A minibinder for an IrrE N-terminal-like domain-containing protein

The starting design is a 69-residue, three-helix minibinder that lies with its first two helices against a largely helical surface of its target, an IrrE N-terminal-like domain-containing protein from Bacillaceae. All structures and binding outcomes described here are computed rather than measured.

Target sequence: MYTHLEDYIYELYTSIEIKIPADLDKQVIAKKLGVEIIYEEDKLFRFDKEISLIRSDVRQEWMDFGHEIGHYLRHCGCQLNMHRLFIDLQEWQANNFAYHFCVPTFMLDNLYNYKIYDIMQLFNVDYDFAYTRLEMHKSKMLTGGYFNEAYLTRA

Starting binder sequence: SNELIRELRQLIDFAEEYLEYGPEEKFSKEAIDEAIRQAKISRDDYEDDPEIVALSEEIISLLEMMKAQ

Folding the sequences together gives this model.
């Protein structure tokens, strides 16, 4: 059974024909969503529908894209002078979105006998990100009732 | 999940202080509306966790009171 966020991610990716881990490419996804990626050092754009990234390695940029697209899709960008505690909640939500966006549940469910390094390679995320995502997945399976112990032992 | 619970409790404490003592500077209705929207997102994303649901609904209620000031 999918949570609301997992259903949201599935429907989003289905609508833009992202089906397997090999389809996960930030430039392709941004284009399909009508969003431009800009890097902060190249900040000459004044368009709406932009996502700002810091230049880094490909893996870090992918995880950062997941975070920023979470803000783009689910947060109002007009919150100036918002209290730090509310900003902290938004940042948590964007991180939570990134875990599910970069490593979608419906793609995980098609995998067998995977370890953390398999997730890192297949979804192009670092170790801590993959670990946290798999702990989230295990925790959700436990909350939803009786689960296959194979999931619990692989995480 | 523990981290989300901590965030929600800190927001509740802040909102209670805001309502009791008043702020030096009021938040805009737009800022409060966004905070309400984010609390609703946490409730919906974690609808199977009764503690997160309860905390989220508590902060939503407090934020509505802040907005009415």
């Amino acid at each position: 059974m999918y949570t609301h966020l997992e259903d949201y991610i599935y429907e989003l990716y289905t609508s833009i024909e992202i089906k397997i881990p090999a389809d996960l490419d930030k430039q392709v996804i941004a284009k399909k969503l009508g969003v431009e990626i800009i890097y902060e050092e190249d900040k000459l754009f004044r368009f709406d529908k932009e996502i700002s990234l810091i230049r880094s390695d490909v893996r870090q940029e992918w995880m950062d894209f997941g975070h920023e697209i979470g803000h783009y899709l689910r947060h109002c960008g007009c919150q100036l002078n918002m209290h730090r505690l509310f900003i902290d909640l938004q940042e948590w939500q964007a991180n939570n979105f990134a875990y599910h966006f970069c490593v979608p549940t419906f793609m995980l469910d098609n995998l067998y006998n995977y370890k953390i390094y398999d997730i890192m390679q297949l979804f192009n995320v670092d170790y801590d990100f993959a670990y946290t995502r798999l702990e989230m997945h295990k925790s959700k399976m436990l909350t939803g009732g009786y689960f296959n112990e194979a999931y619990l032992t692989r995480a | 999940s523990n981290e989300l619970i901590r965030e929600l409790r800190q927001l509740i404490d802040f909102a209670e202080e805001y309502l009791e003592y008043g702020p030096e500077e009021k938040f805009s209705k737009e800022a409060i509306d966004e905070a309400i929207r984010q609390a609703k997102i946490s409730r919906d994303d974690y609808e199977d966790d009764p503690e997160i649901v309860a905390l989220s609904e508590e902060i939503i209620s407090l934020l509505e009171m802040m907005k009415a000031q």

Binder helix 1 runs along target L85, F86, D88, L89 and W92. Helix 2 meets a more polar patch that includes target R74, H75, C76, Q90 and Q93, and the loop after it reaches target W92 and N96.

Round 1 pairs L11->I with Y46->F. Binder L11, in helix 1, rests against target L85, F86 and L89, while the loop residue Y46 touches target W92 and hydrogen-bonds to N96. Following these mutations, the complex shows greatly improved predicted binding, and the variant becomes the running best. I11 keeps the same neighbours, and F46 retains only W92. A wholly nonpolar ring may suit that spot, but the two contributions cannot be separated.

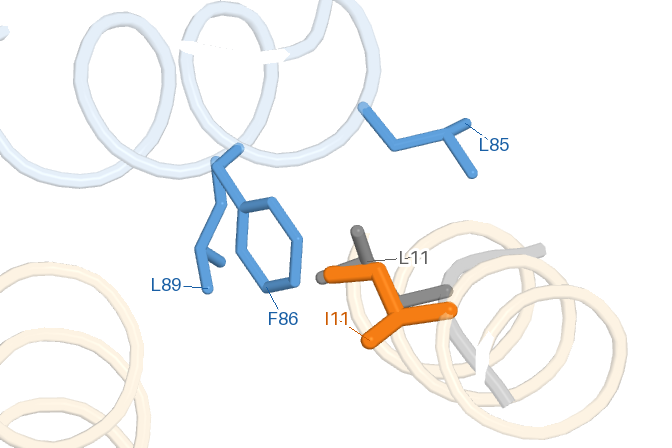
L11->I with target L85, F86 and L89; close-ups show the old side chain in gray, the new one in orange and target residues in blue. Only one of the repeated predictions is pictured each time, with dashes for its possible hydrogen bonds; the description keeps to bonds found in a majority of the models.

Round 2 makes R37->Q in helix 2, where the arginine hydrogen-bonds to the backbone of target R74 and leans on C76. Our calculations indicate that the mutation strongly disfavors complex formation, and it is dropped. Q37 has no lasting target contact, so the shorter side chain probably gives up an anchor that matters in this version of the binder.

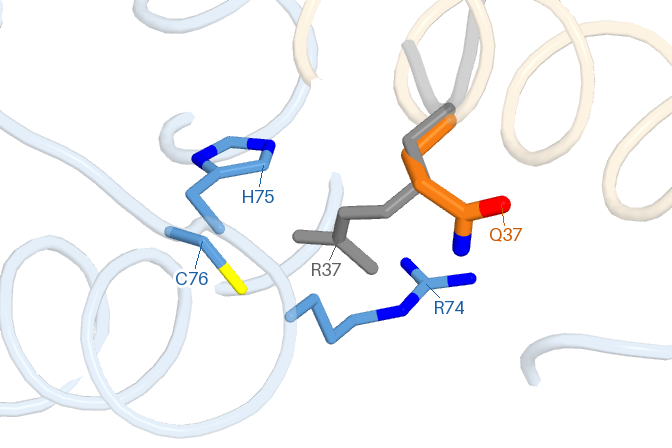
R37->Q with target R74, H75 and C76.

Round 3 changes the same arginine and its neighbour, with R37->E and Q38->L. Binder Q38 lies against target H75, L89 and Q90, hydrogen-bonding to H75 and, through its backbone, to Q93. The pair is predicted to weaken binding severely and is set aside. The binder adopts a different pose, with E37 off the target and L38 against target H83. Losing the arginine's contacts could again contribute, though neither mutation is isolated.

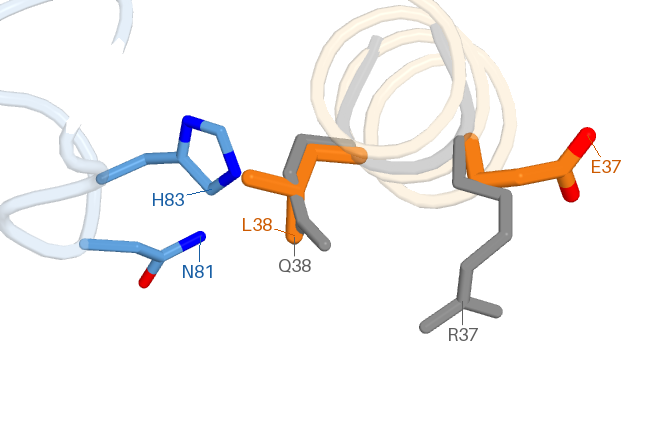
Q38->L and R37->E with target N81 and H83, the old binder laid onto the new pose.

Round 4 tries R37->F, putting a ring where the arginine meets target R74 and C76. If tested, this variant is expected to come out behind the running best, so R37 stays. The binder shifts, and F37 only grazes R74, plausibly because a phenyl ring cannot supply the hydrogen bond.

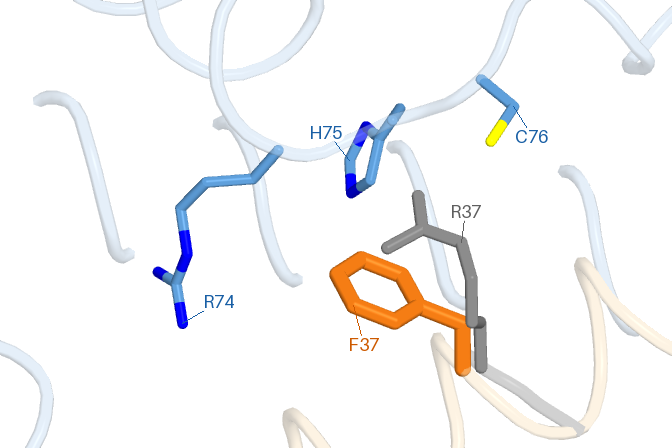
R37->F with target R74, H75 and C76.

Round 5 introduces I41->Q in helix 2, where the isoleucine sits against target R74 and Q93. In this variant, modelled binding is far weaker than in the running best, which stands. The binder cannot be placed reliably, so new contacts are unknown. Isoleucine may fit the hydrocarbon stems of those polar side chains better than glutamine does.

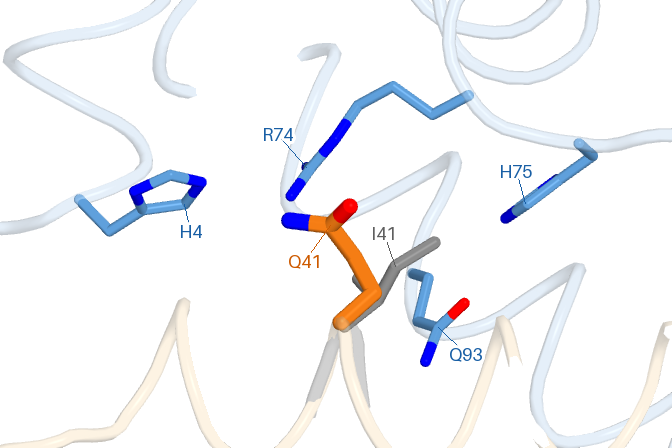
I41->Q with target H4, R74, H75 and Q93, the variant laid onto the earlier design's pose.

Round 6 makes E34->N. This helix 2 glutamate touches target C76 and M82 and hydrogen-bonds to Q90 and the C76 backbone. Following the mutation, the complex shows improved computed binding, and N34 is carried forward. It keeps only the packing against C76, while binder E3 gains contact with target W92. The lost hydrogen bonds may not have repaid the cost of drawing a charged group out of water.

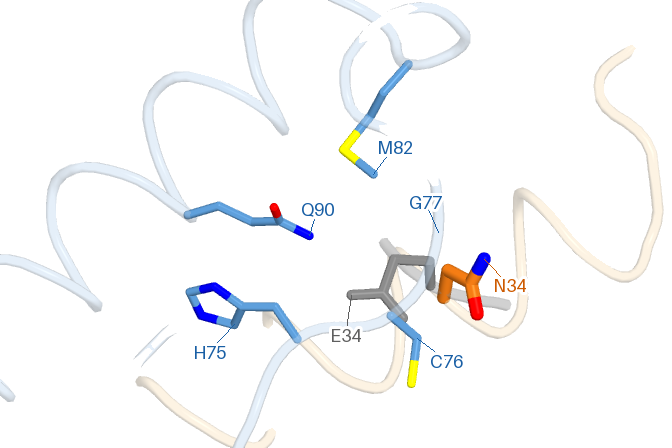
E34->N with target H75, C76, G77, M82 and Q90.

Round 7 takes Q38->L alone, replacing a glutamine that hydrogen-bonds to target H75 and lies against H75 and Q90. Our calculations indicate that it favors complex formation, and it joins the running best. L38 loses the bond to H75 but still touches both residues, keeps the backbone hydrogen bond to target Q93 and reaches target F86. It probably extends the hydrophobic interface, which suggests that R37->E or the different background caused the loss in round 3.

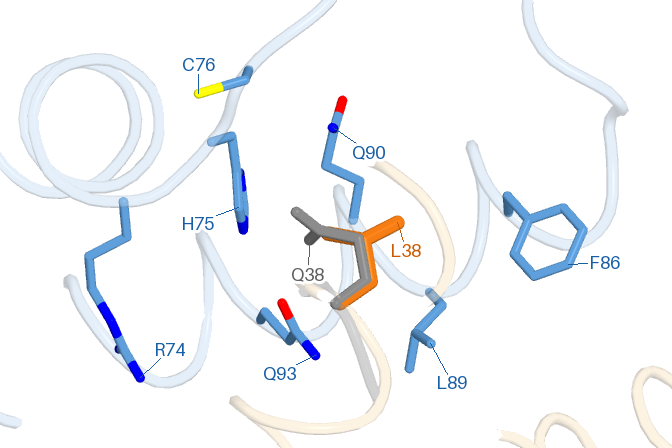
Q38->L with target R74, H75, C76, F86, L89, Q90 and Q93.

Round 8 combines R37->Y and F46->M. By now binder R37 only rests on target C76, and F46 on target W92. The pair is predicted to leave binding about unchanged and is not kept. Y37 hydrogen-bonds to the target R74 backbone, and M46 stays on W92. Binder E47 gains target T3, while L38 loses target H75, so gains and losses may cancel.

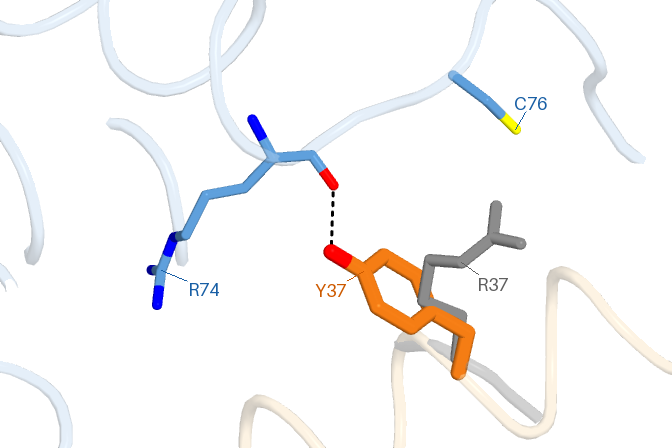
R37->Y with target R74 and C76.

Round 9 applies N34->E and I41->Q, at binder positions that touch target C76 and target R74 and Q93, respectively. If tested, the variant is expected to fall far behind the running best, and it is discarded. No dependable pose emerges. This agrees with rounds 5 and 6, where each of the incoming residues is the less favored option.

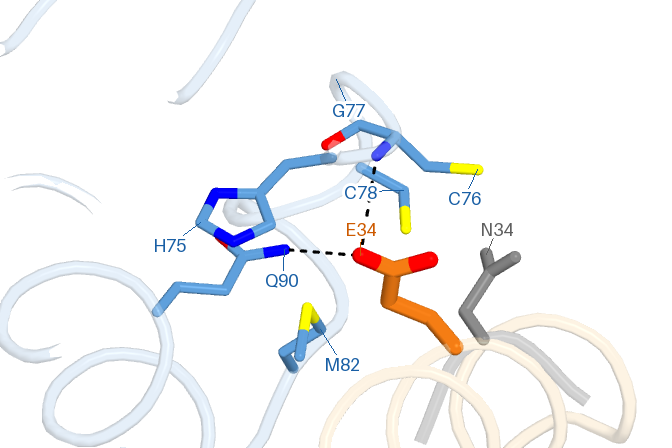
N34->E with target H75, C76, G77, C78, M82 and Q90.

Round 10 brings E7->Q and R37->K. Binder E7, in helix 1, lies against target D88, and R37 against target C76. In this variant, predicted binding is stronger than in the running best, and both mutations are retained. Q7 stays beside D88 and adds a hydrogen bond to the target L89 backbone, while K37 merely brushes C76. Relief of repulsion between two acids is a likely reason, although E7->Q is not tested alone.

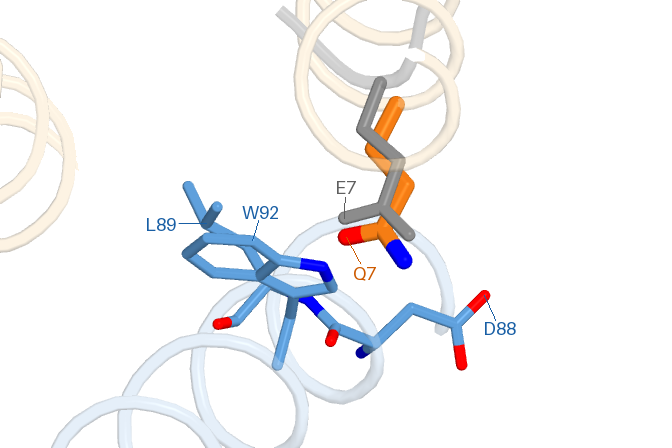
E7->Q with target D88, L89 and W92.

Round 11 makes A35->V, enlarging a helix 2 residue that faces target F86. Following the mutation, the complex shows essentially unchanged modelled binding, so A35 remains. V35 still meets F86 and binder K37 settles on target C76, but L38 trades target F86 for L89. The extra bulk seems only to redistribute the packing.

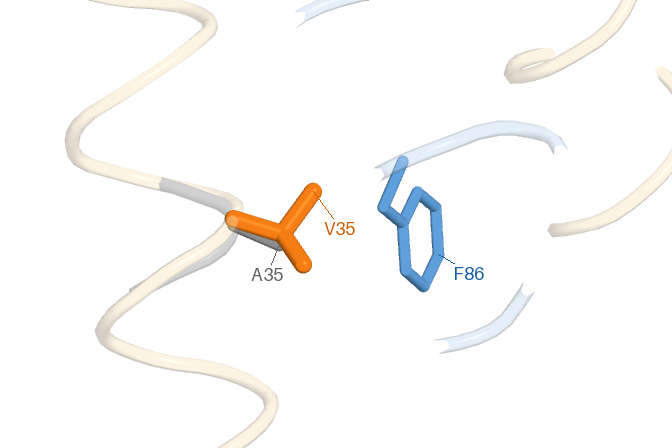
A35->V with target F86.

Round 12 pairs L38->R with I41->Y. The leucine touches target H75, F86 and Q90, and the isoleucine target R74 and Q93. Our calculations indicate that the pair strongly disfavors complex formation, and neither is kept. R38 hydrogen-bonds to Q90 and the H75 backbone, and Y41 to the R74 backbone. However, binder positions 27 and 38 both lose F86, and N34 loses target C76. The new polar bonds apparently cannot make up for the disrupted packing.

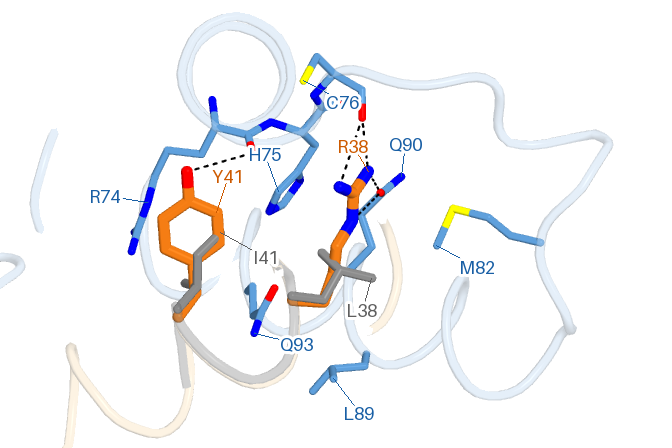
L38->R and I41->Y with target R74, H75, C76, M82, L89, Q90 and Q93.

Round 13 combines L4->Y and E47->Q. Binder L4, in helix 1, rests on target W92, and the loop residue E47 scarcely reaches target H4. The pair is predicted to weaken binding and is dropped. Y4 contacts target L89 and W92, and Q47 meets target T3, but binder Q7 and S42 lose their hydrogen bonds to target L89 and Q93, respectively. The larger ring may crowd these neighbours, though its effect is not isolated.

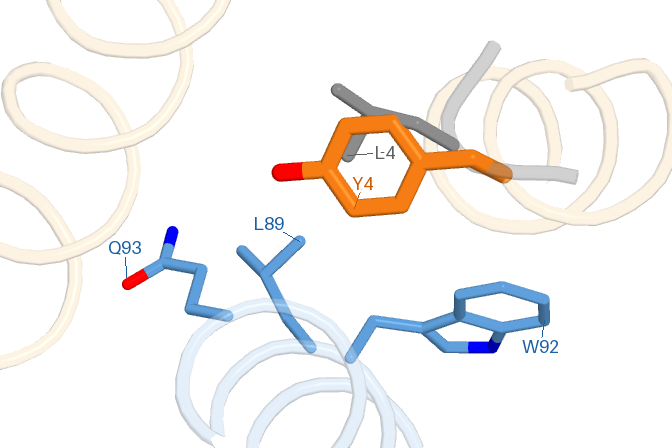
L4->Y with target L89, W92 and Q93.

Round 14 makes S1->A and S42->A. The binder's terminal S1 lightly touches target W92, and S42, in helix 2, hydrogen-bonds to target Q93. If tested, the variant is expected to trail the running best, so both serines stay. A1 makes no stable contact, and A42 only skims Q93. The missing hydrogen bond is the likelier cause.

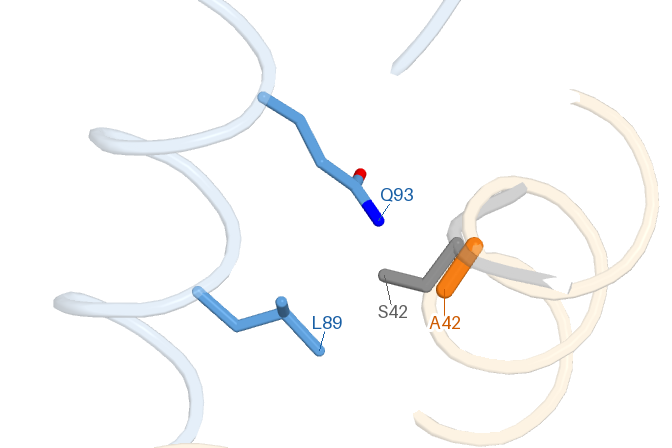
S42->A with target L89 and Q93.

Round 15 tries F14->M in helix 1, where the ring covers target H83, L85 and F86. In this variant, computed binding is about as strong as in the running best, which is unchanged. M14 keeps L85 and F86, perhaps the contacts that matter most here. Elsewhere, binder F27 loses F86, and S1 gains a backbone-to-backbone hydrogen bond with target F147.

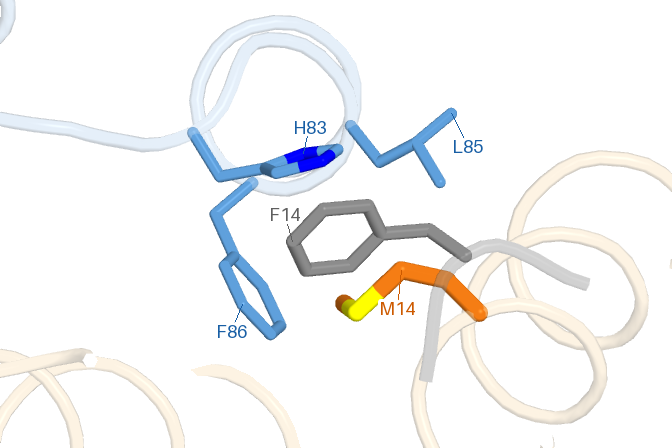
F14->M with target H83, L85 and F86.

Round 16 introduces S42->K and D48->H. Binder S42 hydrogen-bonds to target Q93, and the loop residue D48 just reaches target N148. Following these mutations, the complex shows greatly impaired predicted binding, and both are rejected. The binder sits differently, with neither new residue holding the target. Lysine may be too long for the serine's place, but D48->H could also contribute.

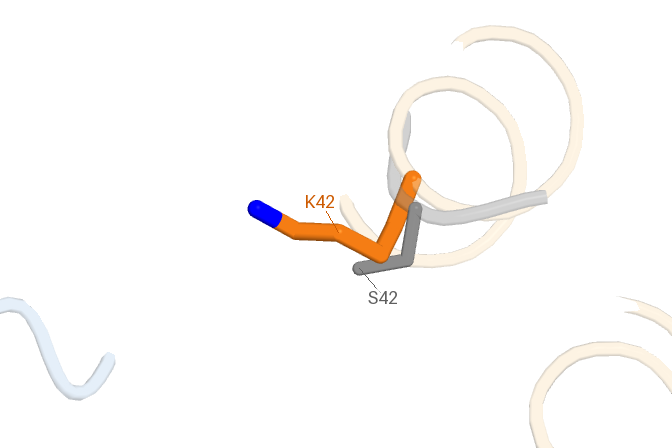
S42->K, with the old binder laid onto the new pose and no target residue near enough to draw.

The best design overall is that of round 10, predicted to bind far better than the start. It carries E7->Q, L11->I, E34->N, R37->K, Q38->L and Y46->F.

Final binder sequence: SNELIRQLRQIIDFAEEYLEYGPEEKFSKEAIDNAIKLAKISRDDFEDDPEIVALSEEIISLLEMMKAQ

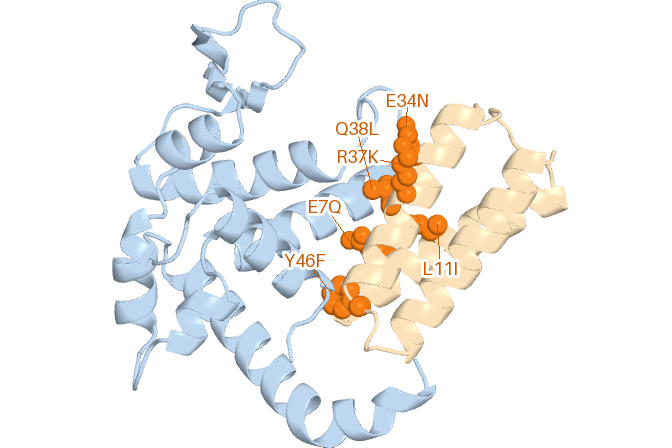
The final complex, with the target in pale blue, the binder in pale orange and side chains that differ from the start as orange spheres.

Against this target, the predictions favor nonpolar cover for L85, F86, L89 and W92, supplied by binder L4, L8, I11, F14, F27, A35, L38 and F46. Methionine at 14 and valine at 35 are tolerated without gain. Opposite target R74, H75, Q90 and Q93, they favor aliphatic residues at binder positions 38 and 41 and a small hydrogen-bonding serine at 42, with binder D45 forming a salt bridge to R74. Neutral amides appear preferable to acids at binder position 34 and, less certainly, at 7. Position 37 depends on its surroundings: arginine is favored while it bonds to the target backbone, whereas lysine and tyrosine are accommodated in later paired mutations.

The predictions argue against glutamine at binder position 41 and, in the early background, glutamine or phenylalanine at 37. Paired mutations also cast doubt on glutamate at 37, on removing the serine at 42 and on bulkier residues at 4, 38 and 41. Additional hydrogen bonds are not favored when they come at the expense of the nonpolar packing around target F86.